A binder at this site on a CAP domain-containing protein from Chitinophagaceae faced a mixed chemical problem: a strand with backbone groups available for hydrogen bonding, flanked by aromatic, aliphatic and charged side chains. The structures and binding outcomes below are all predictions, with no measured affinities behind them.

Target sequence: MKFRFLPLIAMALIGLSSCSRRITPVYTYDEPVRSEPVMESNRGNSMEASILHYVNMHRRSLGLRDLQMIEPANQQAYNHSRDMATGRASFGHDGFSQRVSNISNAIGRVSGSAENVAYGNLSAREVVDVWINSAGHRKNMEGNYNQTGIGVYSDRRGVLYFTQIFVRR

Starting binder: EAIFVIKIKNGRFRLSAYFSRNFGDDDDDDEEDELDEAYAEFQEFARSHGFTFPPGESFSEMLEDFEDFLEQQSAAQ

Here is the predicted structure of the unmutated complex.
Amino acid sequence: MKFRFLPLIAMALIGLSSCSRRITPVYTYDEPVRSEPVMESNRGNSMEASILHYVNMHRRSLGLRDLQMIEPANQQAYNHSRDMATGRASFGHDGFSQRVSNISNAIGRVSGSAENVAYGNLSAREVVDVWINSAGHRKNMEGNYNQTGIGVYSDRRGVLYFTQIFVRR
Amino acid sequence: EAIFVIKIKNGRFRLSAYFSRNFGDDDDDDEEDELDEAYAEFQEFARSHGFTFPPGESFSEMLEDFEDFLEQQSAAQ
């Protein structure tokens, strides 16, 4: 079982080029890398609450205000994750305009929006770490938004689909 | 932006994927082209590993099928 080290090394080297093309596959090694002191005092303990925790930690480190979850956005994010996981929607951003419209119908005018999605057997920390280190995803996380919705759905095989919607009101 | 990641965990390959979008990008054509390029890149990556997707699959089905293929490759070692 020696493949774990060699492929991980190759995956790291391929990752060096990801910023230029962003479509290039990126490989990483096994991820239990850190025992970092993270605030785990979130009452929710849900995957969505944990994702928000790490997103807001990143935003605070840059002097940005926390994003606040709103239920209309949470519901839209969950519905999209479910739709991707069940094959009702392609993995990606199809229907994003409608999701924002649905949020706007519930809370009033929305002046800016963005969306990040992810797929895989990922922890909240892993998802957010990859988003932070990806230019397009990071741009959304650091954007001029004040509210967010996060939804995670497990498919029949146990693989997770993640959606985070960012809005400015 | 589109990123596909294959990790090795406990001797098994696992696929992850990440897409991003916002309103405020001033060109929908560029975003549509980026998505098409991501799909084509994923299909080409799979072909380079010896797997070709059946016609007519959704992207979610493609992710599942390729993850299954990767697991089979892991087990064959």

The binder's second strand paired with the target's backbone at Glu115, Val117 and Tyr119. Each trial edited the incumbent, the best design up to that point.

Trial 1 combined A17R and E64Q, and predicted affinity decreased. Binder Ala17, on the pairing strand, had rested against target Phe91, while Glu64, on the second helix, had contacted target Arg157. The variant could not be placed reliably. A long, charged arginine may have suited the aromatic surface poorly, but neither edit was tested alone.

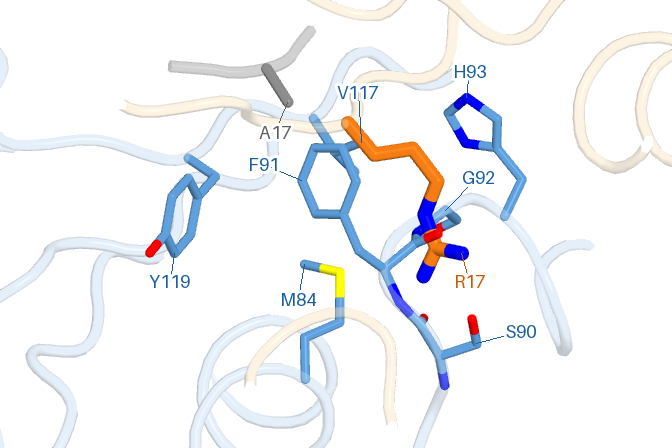
A17R is overlaid on the earlier pose near target Phe91 and Tyr119, with the old side chain gray, the new one orange and target residues blue. Each close-up shows one of several predicted models, with close polar atoms joined by dashes; the description keeps to bonds found in a majority of the models.

Trial 2, K7E with N10Q, also gave a predicted loss. Lys7 on the binder's first strand had formed a salt bridge with target Glu126, whereas loop residue Asn10 only grazed target Asp30. Charge reversal could have turned attraction into repulsion, though the pose was too uncertain to confirm this.

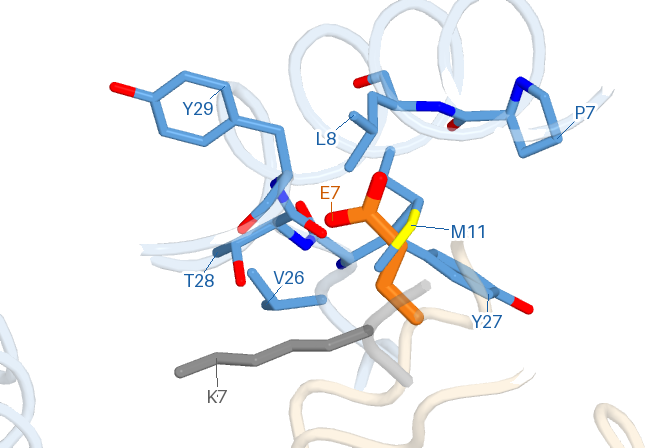
K7E is superimposed on the earlier pose beside target Val26, Tyr27 and Tyr29.

In trial 3, R21F left predicted affinity essentially unchanged. Binder Arg21 had packed against target His93 and Phe96 and made its hydrogen bonds through its backbone. Phenylalanine could plausibly do both, but no dependable pose emerged, and the starting design stayed.

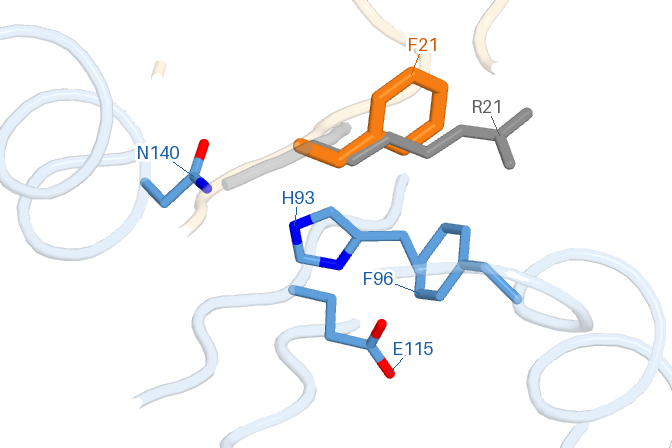
R21F is shown with target His93, Phe96, Glu115 and Asn140.

Trial 4 paired G11S with F23S and was expected to reduce affinity. Binder Gly11 had no steady contact; Phe23, in the loop after the pairing strand, had lain against target Phe96, Ser97 and Ser113. With an unresolved pose, the cost could not be assigned to either serine.

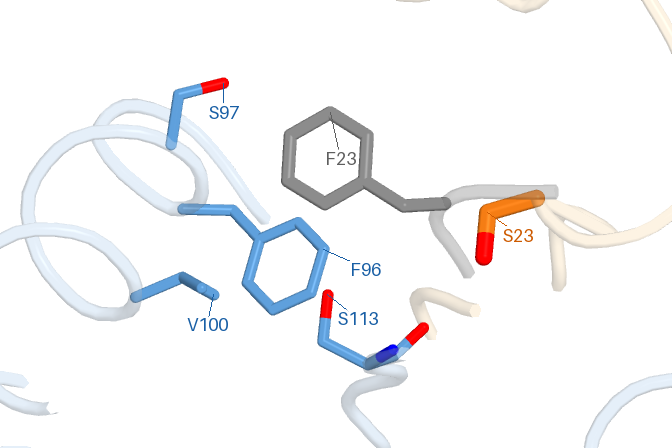
F23S is laid onto the earlier pose near target Phe96, Ser97 and Ser113.

F19W and N22P, in trial 5, brought a predicted loss. Binder Phe19 had nestled against target Phe91, Gly92, His93 and Val117, and Asn22 had hydrogen-bonded to target Asn140. The new arrangement was uncertain, but tryptophan may have been too bulky, or proline may have distorted the strand.

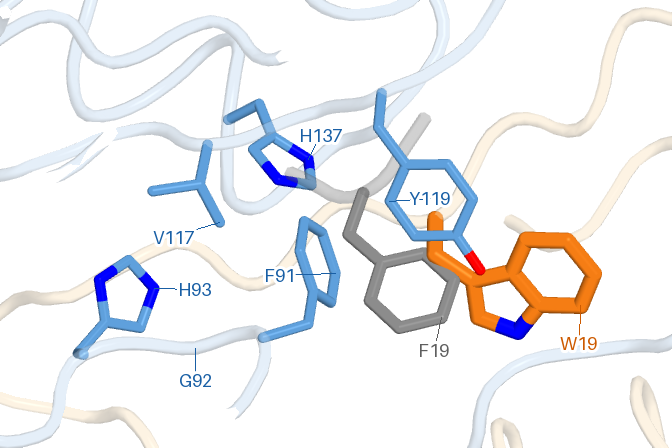
F19W is drawn among target Phe91, His93, Val117 and His137.

Predicted affinity fell with trial 6, comprising I8N, N10Y and E71I. Binder Ile8 and Asn10 had only brushed the target's N-terminal region, and Glu71 had no lasting contact. Those sparse contacts did not explain the result, and the variant had no trustworthy pose.

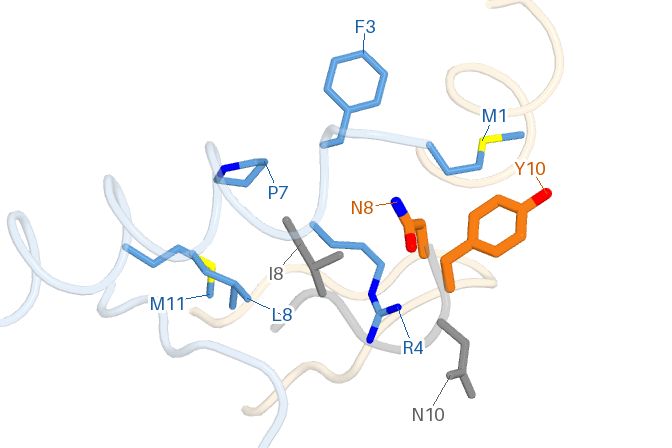
I8N and N10Y are overlaid on the earlier pose near target Phe3, Pro7 and Leu8.

Trial 7 made R21Q alone, for a predicted decrease in affinity. No reliable pose was obtained. Since phenylalanine had been tolerated here, losing the charge seemed an insufficient explanation; glutamine may have offered less packing surface to target His93 and Phe96.

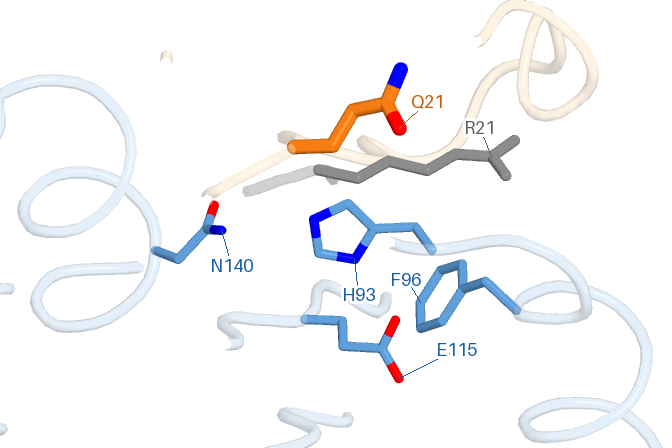
R21Q appears beside target His93, Phe96, Glu115 and Asn140.

I8F, in trial 8, was expected to enhance affinity. Where isoleucine on the binder's first strand had scarcely reached the target, phenylalanine packed against target Tyr29, suggesting that the larger ring bridged a gap. This variant became the incumbent.

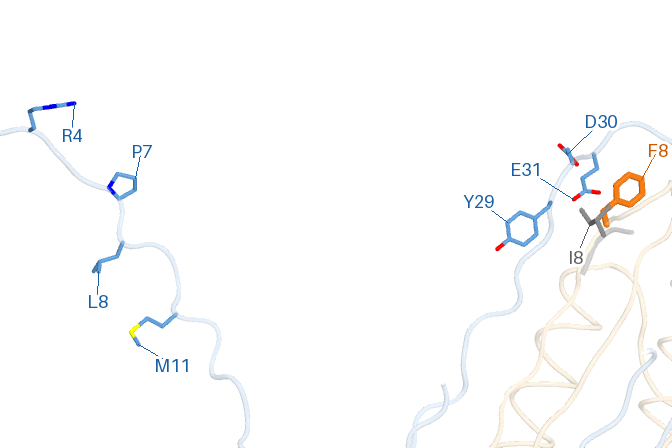
I8F is shown with target Tyr29, Pro7, Leu8 and Met11.

Trial 9 introduced A17V and Q72E, and predicted affinity increased. Like alanine before it, binder Val17 touched target Phe91 and Tyr119 and paired with the latter's backbone. Position 72, on the second helix, made no steady contact either way. Valine favors strands and may have filled the space better, but its share was not isolated. The pose also shifted, parting binder Tyr18 from target Trp131 and binder Phe23 from target Ser97. Both edits were kept.

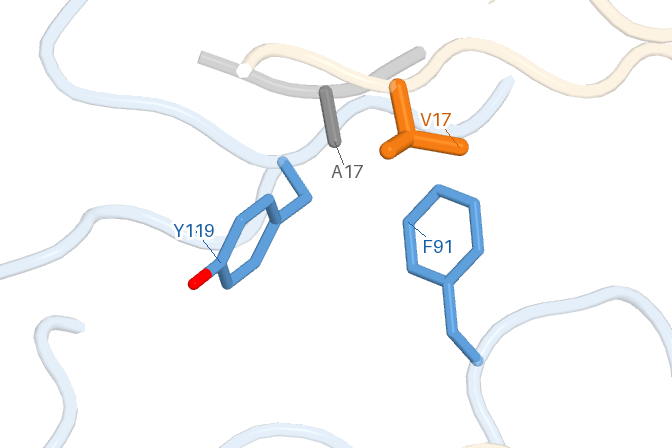
A17V is shown against target Phe91 and Tyr119.

Trial 10 combined Y18I, G24D and S60M, with a large predicted loss. Binder Tyr18, in the middle of the pairing strand, had packed against target Ala118, Leu122, Val130 and His137, while Gly24 and Ser60 made only glancing contact. Removing the ring was the likeliest cause, although the new pose was indeterminate.

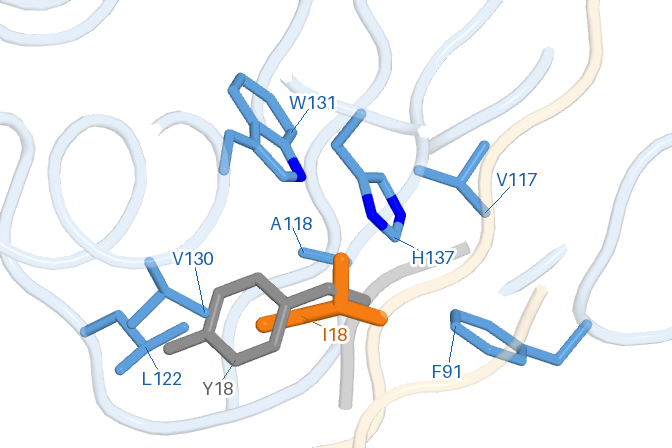
Y18I is drawn among target Ala118, Leu122, Val130, Trp131 and His137.

With A2D and V17L in trial 11, predicted affinity dropped sharply. Binder Ala2 had no steady partner, whereas Val17 had sat against target Phe91 and Tyr119. Together with the arginine variant, this suggested limited room at position 17, but both carried a second edit and neither gave a credible pose.

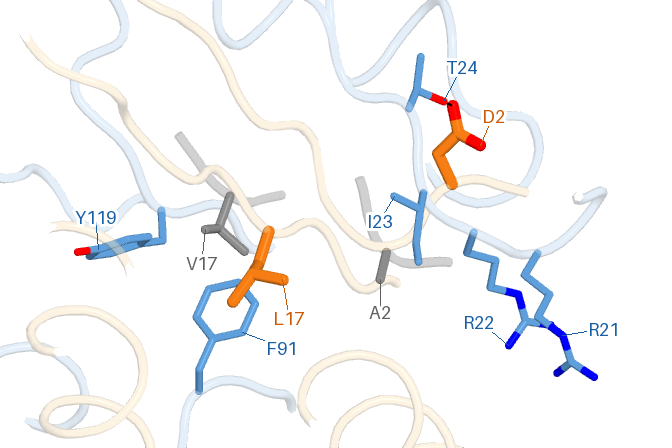
V17L and A2D are shown with target Phe91, Tyr119 and the stretch from Arg21 to Thr24.

Trial 12, E41A, was expected to reduce affinity. Glu41 on the binder's first helix had leaned on target Arg21; alanine touched target Phe3 instead, and the pose moved. Losing an acid near an arginine may have outweighed the restored contact between binder Tyr18 and target Trp131.

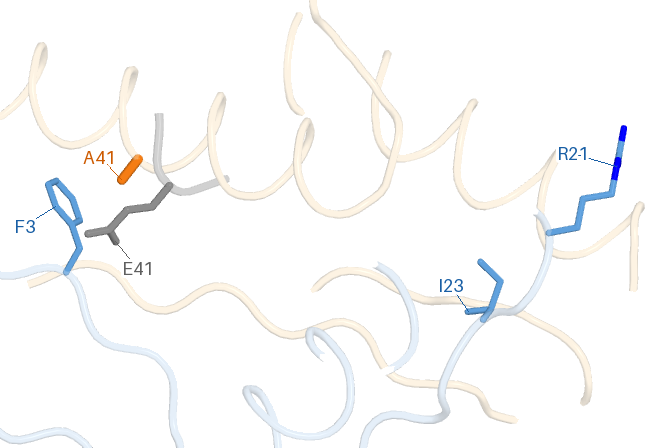
E41A is shown near target Phe3, Arg21 and Ile23.

Trial 13 joined R21F to F23G and yielded a predicted gain. Binder Phe21 retained arginine's packing on target His93 and Phe96 and its backbone hydrogen bonds to His93, Glu115 and Asn140. Binder Gly23 gave up contact with target Phe96 but still paired with Ser113. Perhaps one ring beside Phe96 sufficed, and glycine allowed a loop shape that serine had not. R21F alone had been neutral, though in an earlier background, so the credit stayed with the pair, which was carried forward.

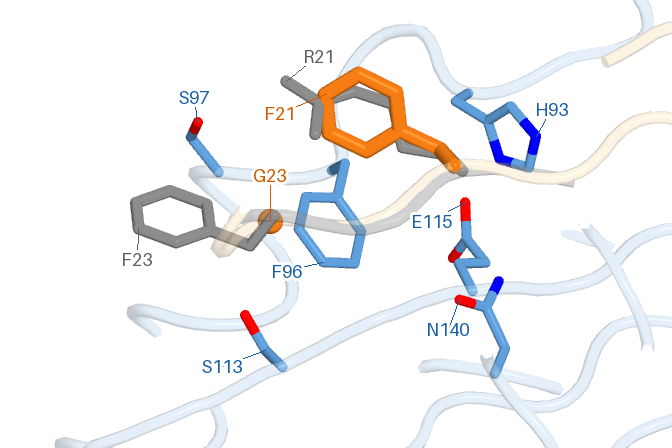
R21F and F23G are drawn with target His93, Phe96, Ser113 and Glu115.

Y18I with Q73E, in trial 14, produced a steep predicted decrease. Binder Tyr18 had still occupied its largely hydrophobic patch, and Gln73 on the second helix had touched target Phe5. The variant's placement was unreliable, but the edit shared with trial 10 again pointed to the tyrosine.

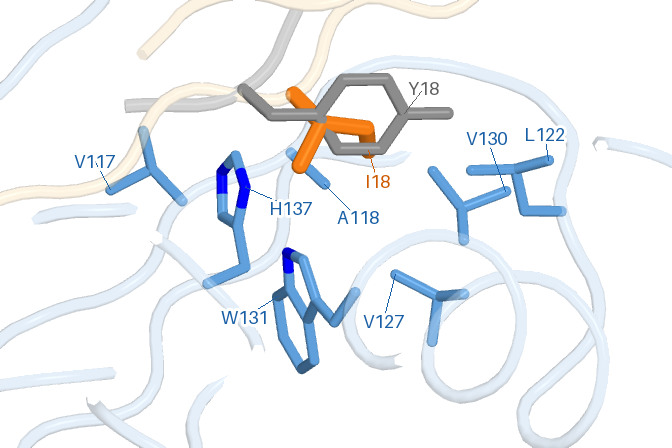
Y18I is shown beside target Leu122, Val127, Val130 and Trp131.

Trial 15 made G24D, E34Q and D65E, and predicted affinity rose. Binder Gly24 had merely skimmed target Ser113; aspartate packed against target Gly112 and hydrogen-bonded to Tyr145 and the Ser113 backbone. Binder Asp25 gained a salt bridge with target Lys139, and binder Glu31 no longer sat close to the like-charged target Asp94. Helix positions 34 and 65 had no steady contacts before or after, making Asp24 the likeliest contributor, though it was never isolated. All three edits entered the incumbent.

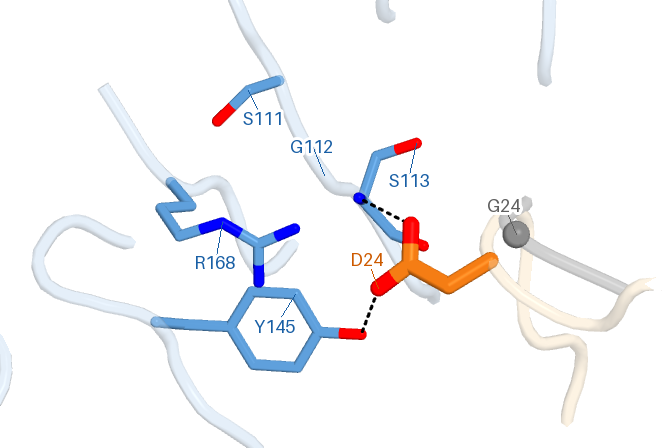
G24D is shown with target Gly112, Ser113, Tyr145 and Arg168.

Trial 16 applied Y18I alone and gave a large predicted loss. Binder Tyr18 had spanned target Ala118, Leu122, Val127, Val130 and Trp131, and without it no convincing pose was found. Isoleucine, although hydrophobic, presumably lacked the ring's reach and flat surface. This edit could by itself account for the predicted losses in trials 10 and 14.

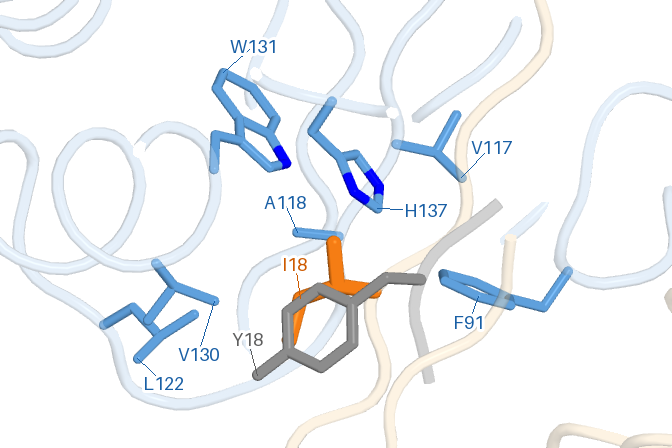
Y18I is drawn with target Ala118, Leu122, Val130 and Trp131.

The best design overall came from trial 15 and carried I8F, A17V, R21F, F23G, G24D, E34Q, D65E and Q72E. Its interface was modelled with confidence, and its predicted affinity was far above that of the start.

Final binder: EAIFVIKFKNGRFRLSVYFSFNGDDDDDDDEEDQLDEAYAEFQEFARSHGFTFPPGESFSEMLEEFEDFLEEQSAAQ

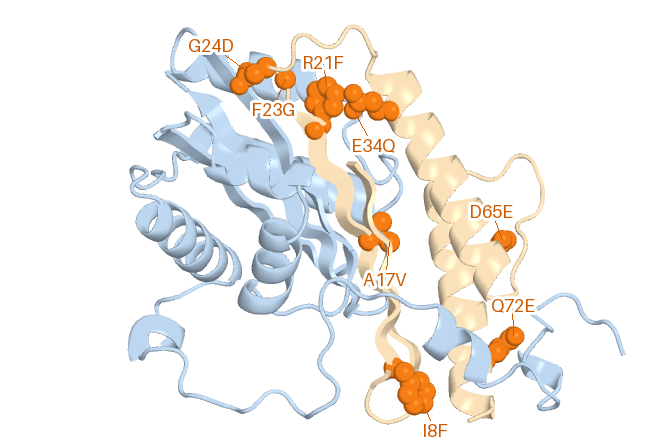
The final complex shows the target in pale blue and the binder in pale orange, with side chains that differ from the start as orange spheres.

The predictions favored a binder strand paired along target Glu115 to Tyr119, with a large aromatic side chain at position 18 covering target Leu122, Val130 and Trp131. That tyrosine had the clearest support. Around it, they favored compact valine at 17 and phenylalanine at 19 against target Phe91, then phenylalanine at 21 beside target Phe96, together with glycine at 23 and a hydrogen-bond acceptor at 24 facing target Tyr145. Phenylalanine at 8 brought a predicted gain, although its contact with target Tyr29 did not persist in the final model.

At the rim, the final model matched charges: binder Lys7 with target Glu126, binder Asp25 with target Lys139, and binder Glu64 and Asp68 with target Arg157. The predictions argued against isoleucine at 18, glutamine at 21 and alanine at 41. More tentatively, since these came with other edits, they disfavored long side chains at 17, tryptophan at 19, proline at 22, serine at 23 and charge reversal at 7.